User: The target is a DUF2171 domain-containing protein from Deinococcus: MELDNDLVSGLPIICADDFIHGHAESVESEYLVTTPMEDGQRHFIPLNVVDHVDDGVYLNITSDELQQLL

The starting nanobody, numbered sequentially, is: QVQLQESGGGLVQAGGSLRLSCAASGSISEIVAVDWDRQAPGKQRELVATIFSSGRIEYADSVKGRFTISRDNAKNTVYLQMNSLKPEDTAVYYCNAFIVLGDGDPGNYWGQGTQVTVSS

In silico complex, binder last:
């Protein structure tokens, strides 16, 4: 699966437990980059946890697992 | 251990210019993104500009055309050139960065801030 900025930009980031972790802005280096979150900071999600992209960017980890990574 | 240090702040008349620097020191493999934020007294912190490792740049609408973000990868330093300064640009300016260390460990790092005061 090839990820580029146009494919992911603006899509919700959807964890394996269906929680939404903000929205994708871009792919930079080996990271999916979010738009600024409620704390004013972008989050950097390793691409190796991205499962697929459809109507959102689907992760293969739960929201709790993602928070442990971040 | 990585440290970020802002510099270049100060007092300047409206219409003037300042150049802020954010220097990263330590064992660094990659600086993936650098943000400049600002916070004025009694206001929420505001994202001003971002530069990514790809060279992609984003600006807040309030500073477009006046501020320019750039980087010097050899020095691990990011700059914010601020032109046509206005009193409403008065704030503490912070850099923060997502950095991959030399051992591959990624993390977020913050500077301590530098004061910019624009008098009318």
């Amino acid at each position: 699966m090839e990820l580029d900025n146009d494919l992911v930009s603006g899509l919700p980031i959807i964890c394996a437990d269906d929680f939404i972790h903000g929205h994708a802005e871009s792919v930079e280096s080996e990271y999916l980059v979010t738009t600024p979150m409620e704390d004013g900071q972008r989050h950097f999600i390793p691409l190796n946890v991205v499962d697929h992209v459809d109507d959102g960017v689907y992760l293969n980890i739960t929201s709790d697992e993602l928070q442990q990574l971040l | 251990q990585v440290q970020l240090q802002e510099s270049g702040g100060g007092l300047v008349q409206a219409g003037g210019s300042l150049r802020l620097s954010c220097a990263a020191s330590g064992s660094i493999s990659e600086i993936v993104a650098v943000d400049w934020d600002r916070q004025a007294p009694g206001k929420q912190r505001e994202l001003v500009a971002t530069i990514f490792s790809s060279g992609r740049i984003e600006y807040a609408d309030s500073v477009k055309g006046r501020f320019t973000i750039s980087r010097d990868n050899a020095k691990n330093t990011v700059y914010l050139q601020m032109n046509s300064l206005k009193p409403e640009d008065t704030a503490v300016y912070y850099c923060n960065a997502f950095i991959v260390l030399g051992d591959g460990d990624p993390g977020n790092y913050w500077g301590q801030g530098t004061q910019v005061t624009v008098s009318s």

Nothing here is measured; all structures and effects on binding are model predictions.

Binder A33 rests against target F44, and binder D35 forms a salt bridge with target R42. Might A33I/D35E be expected to bind more poorly?

Advisor: Yes, poorer binding is expected, so the start remains the baseline. I33 touches target F44 and R42, and E35 keeps the bridge, but binder F52 loses R42. The larger side chains may crowd this patch, though neither can be blamed individually.

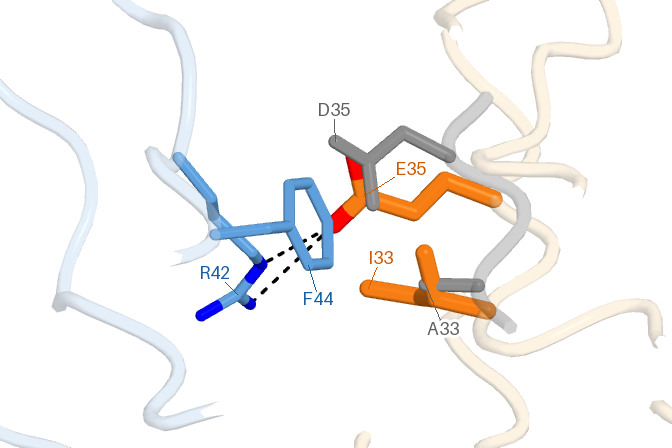
A33I/D35E beside target R42 and F44, with old side chains gray, new ones orange and target residues blue. In every panel, a dashed line is a polar contact in that particular model; the text follows the consensus of the predictions, so the two can differ.

User: Binder F52, in CDR2, lies against target E28 and R42. Is F52L predicted to bind worse than the baseline?

Advisor: Yes, worse. Leucine keeps E28 but loses R42, perhaps because a flat aromatic ring suits arginine better.

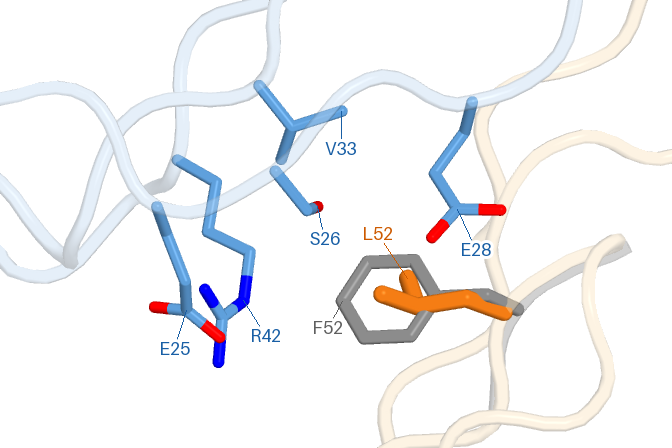
F52L with target E25, S26, E28, V33 and R42.

User: Binder E58 sits near the like charge of target E25. Would swapping the baseline for E58D improve predicted binding?

Advisor: No, it is a lateral change and is not kept. Aspartate gains a salt bridge to target R42 but stays near E25, so the repulsion probably persists.

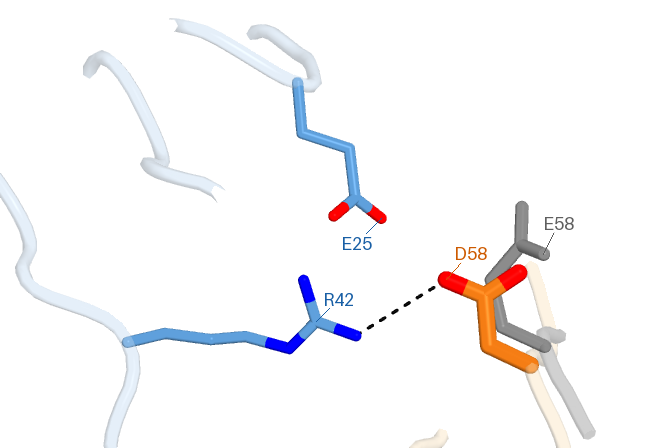
E58D with target E25 and R42.

User: In CDR1, binder S29 has no steady target contact, while A33 touches target F44. Might S29R/A33S be expected to bind more poorly?

Advisor: No, it should bind better, and it becomes the baseline. R29 makes no steady contact either, S33 still touches F44, and binder W110 loses target Q41. The contacts neither explain the gain nor show which mutation supplies it.

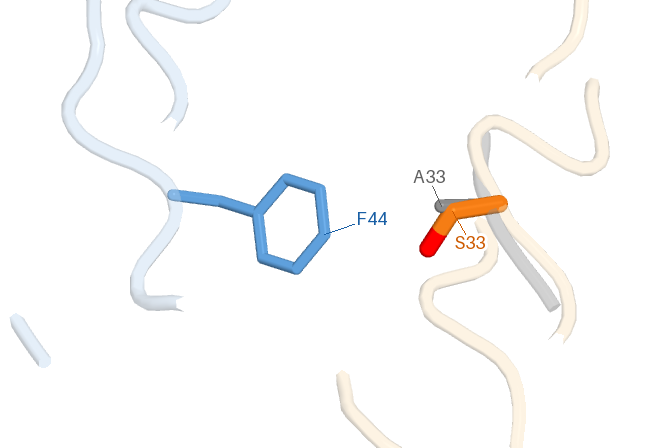
A33S beside target F44.

User: In this baseline, binder F52 touches target E28, V33 and R42. Is F52Y predicted to be worse?

Advisor: Yes, it is worse. Tyrosine retains only E28, and binder R56 loses its salt bridge to target E25. The added hydroxyl may fit poorly, shifting the ring and its neighbors.

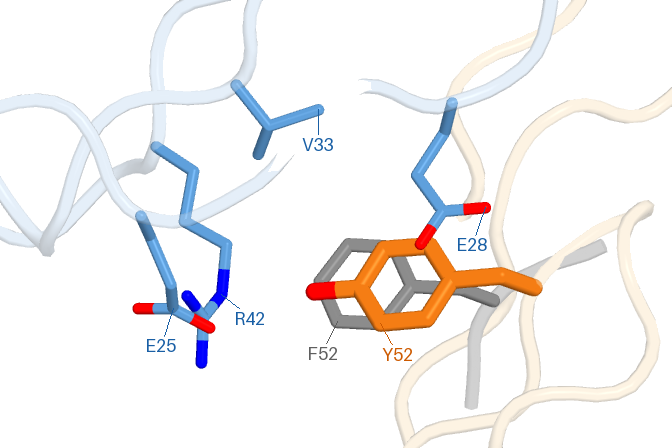
F52Y with target E25, E28, V33 and R42.

User: Binder F98, in CDR3, sits against target Y31 and F44. Would adopting F98W improve predicted binding?

Advisor: Yes, an improvement, and it joins the baseline. Tryptophan keeps both aromatic partners and reaches target L70, while binder N96 gains a hydrogen bond to target Q41. The broader ring probably covers this hydrophobic surface more fully.

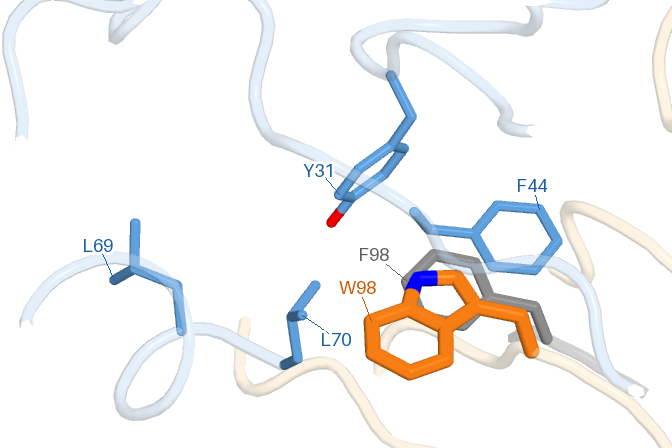
F98W with target Y31, F44, L69 and L70.

User: Binder F52 still contacts target E28 and R42. Might F52E be expected to bind more poorly?

Advisor: Yes, far more poorly, with no reliable binding pose. Glutamate removes the ring and would bring negative charge beside E28, which probably outweighs any attraction to R42.

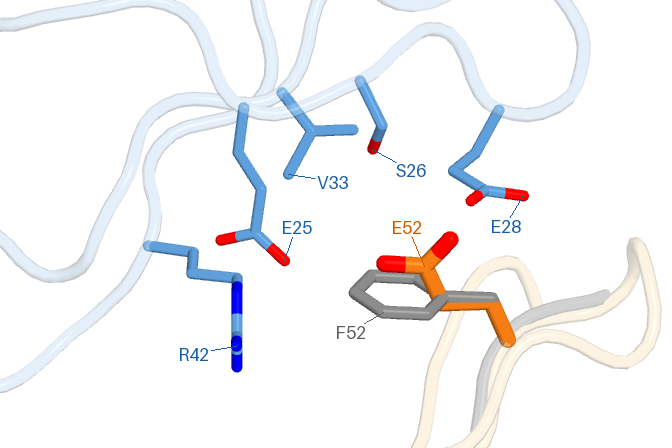
F52E laid onto the earlier design's pose, with target E25, S26, E28, V33 and R42.

User: Binder S33 touches target F44. Is S33R predicted to be worse than the baseline?

Advisor: Yes, much worse, and the complex cannot be modelled confidently. Arginine is probably too long for this spot and may also repel target R42.

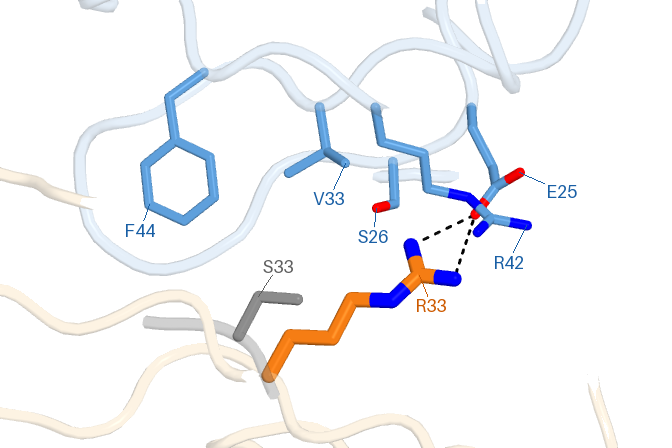
S33R with target E25, S26, V33, R42 and F44.

User: Binder E58 remains close to the acidic target E25. Would switching to E58L improve predicted binding?

Advisor: No, it is a large setback. Leucine touches E25 and CDR2 gains hydrogen bonds to target E28, but binder V32 loses target S29 and Y31, and binder T50 no longer nestles against target R42. Since aspartate is tolerated, an acid here may help position the binder near R42 despite the repulsion from E25.

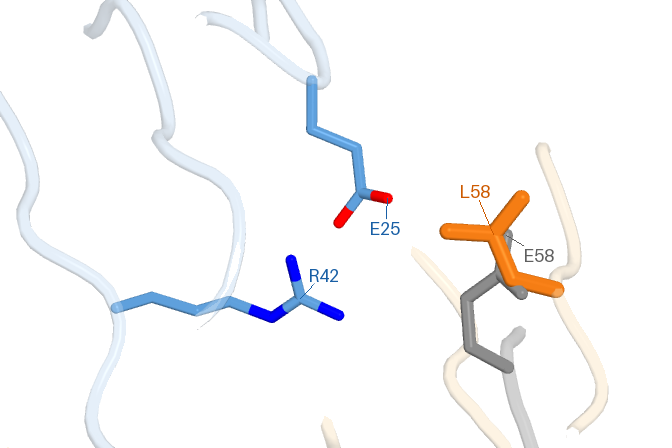
E58L with target E25 and R42.

User: Binder P106, in CDR3, only grazes target Y31. Might P106Q be expected to bind more poorly?

Advisor: Yes, much poorer binding is expected. Glutamine lies against Y31 and hydrogen-bonds to it, while binder N96 loses its bond to target Q41. Proline's rigidity may shape the loop in a way that matters more than the added contact.

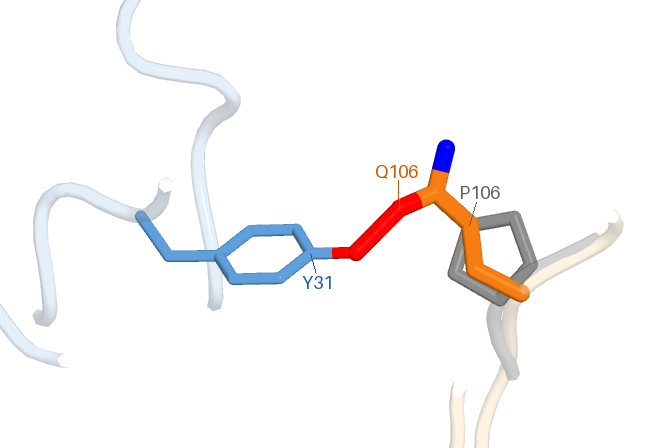
P106Q beside target Y31.

User: Binder V32, in CDR1, fits against target S29, Y31 and F44. Is V32K predicted to be worse than the baseline?

Advisor: Yes, far worse, with no dependable pose. A long, charged lysine probably cannot replace a compact hydrophobic group against those rings.

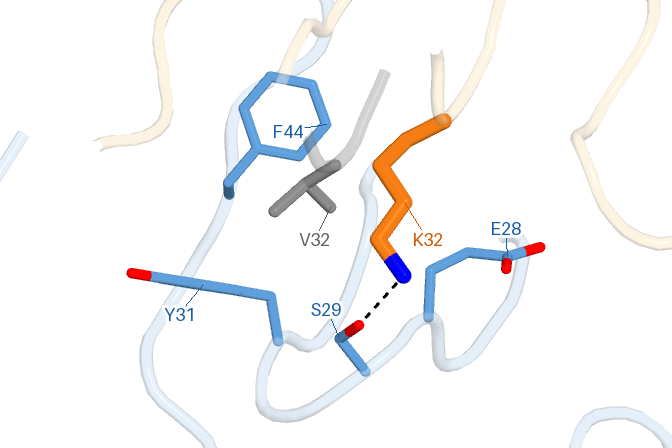
V32K with target E28, S29, Y31 and F44.

User: Would replacing that same valine with arginine, V32R, improve predicted binding?

Advisor: No, it is a severe setback, again without a convincing pose. Arginine can stack on aromatic rings, but as with lysine, its length and charge seem unsuited to this site.

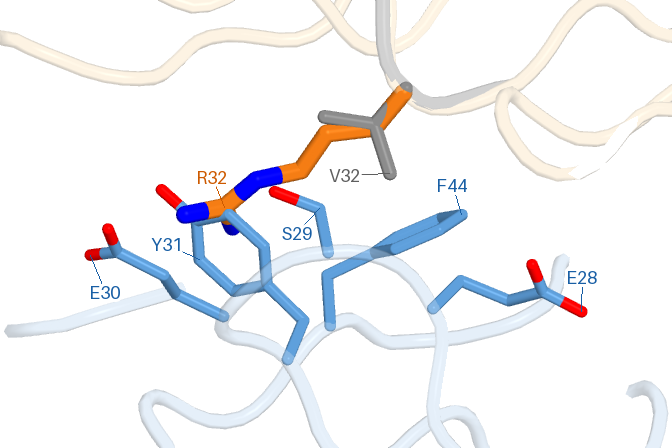
V32R laid onto the earlier design's pose, with target E28, S29, E30, Y31 and F44.

User: Binder S33 touches target F44, and binder S53 brushes target E28 and S29. Might S33E/S53G be expected to bind more poorly?

Advisor: Yes, it should bind far more poorly. E33 keeps F44 and forms a salt bridge with target R42, but G53 has no steady contact and binder N96 loses target Q41. Crowding at 33 would fit the earlier designs, though glycine could also loosen CDR2.

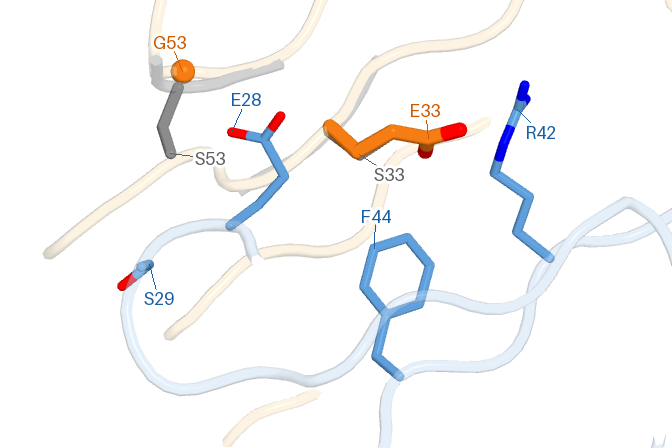
S33E/S53G with target E28, S29, R42 and F44.

User: Binder D35 now makes only marginal contact with target R42. Is D35G predicted to be worse than the baseline?

Advisor: No, it is better, and it is carried forward. Glycine has no steady contact, but binder L47 in the framework now meets target P36, and the backbone of binder S54 hydrogen-bonds to target E28. Binder N96 loses target Q41, and binder R56 sits near the like charge of R42. Removing an underused acid may let the surfaces settle together differently.

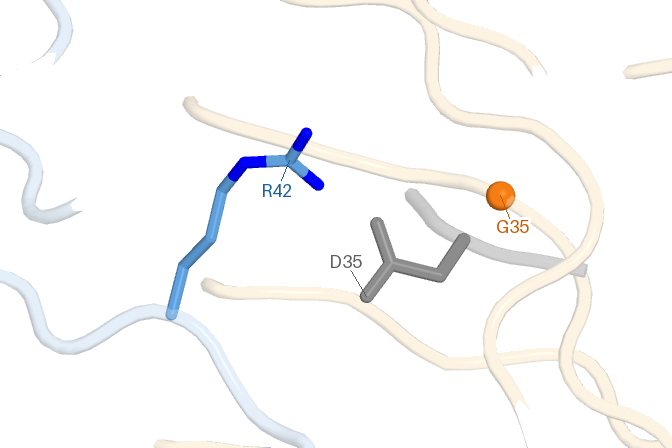
D35G beside target R42.

User: Binder R56 forms salt bridges with target E25 and E28 and a hydrogen bond with S26, while binder W98 covers target Y31 and F44. Would swapping the baseline for R56S/W98F improve predicted binding?

Advisor: No, it is a setback. S56 only skims E28, while F98 keeps both aromatic partners. Losing the salt bridges probably hurts, but W98F also reverses an earlier gain, so their shares are unclear.

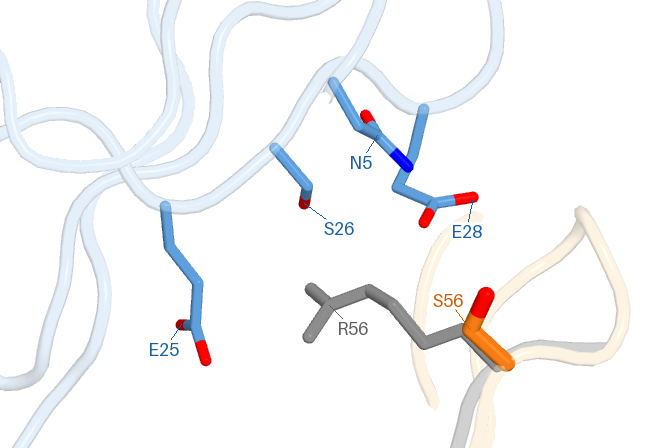
R56S with target N5, E25, S26 and E28.

User: Binder I57, in CDR2, has no steady target contact. Might I57T be expected to bind more poorly?

Advisor: No, binding should be similar, and the baseline stays. Threonine makes no steady contact either, which probably explains the tolerance. Binder R56 is no longer close to target R42, without evident benefit.

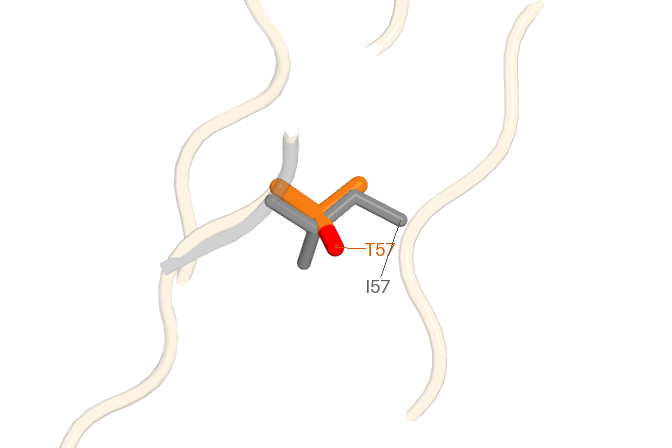
I57T, with no target residue close enough to be drawn.

User: Which design is best overall?

Advisor: S29R/A33S/D35G/F98W, which has a confidently modelled interface and is predicted to bind far better than the start: QVQLQESGGGLVQAGGSLRLSCAASGSIREIVSVGWDRQAPGKQRELVATIFSSGRIEYADSVKGRFTISRDNAKNTVYLQMNSLKPEDTAVYYCNAWIVLGDGDPGNYWGQGTQVTVSS

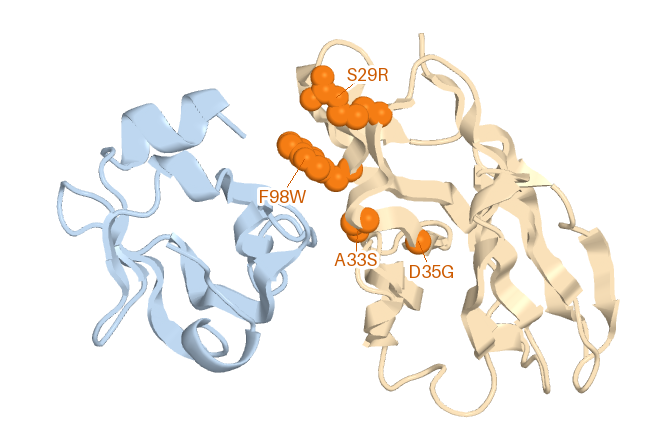
The final complex, with the target pale blue, the binder pale orange and side chains that differ from the start as orange spheres.

User: What does this target want from a binder?

Advisor: The predictions favor hydrophobic cover for target Y31 and F44: a compact valine at binder position 32 and tryptophan at 98, with V100 alongside and a small residue at 33. On the neighboring charged surface, they favor phenylalanine at binder 52 against target E28 and R42. They also support keeping binder R56 opposite target E25 and E28, although it is never changed alone. Elsewhere on the binder, they prefer glycine at 35, an acid at 58 and proline at 106, while 57 accepts isoleucine or threonine.

They argue against long, charged side chains at 32 or 33, leucine, tyrosine or glutamate at 52, and leucine at 58. A new salt bridge or hydrogen bond does not by itself mean better predicted binding, and fit appears to matter more.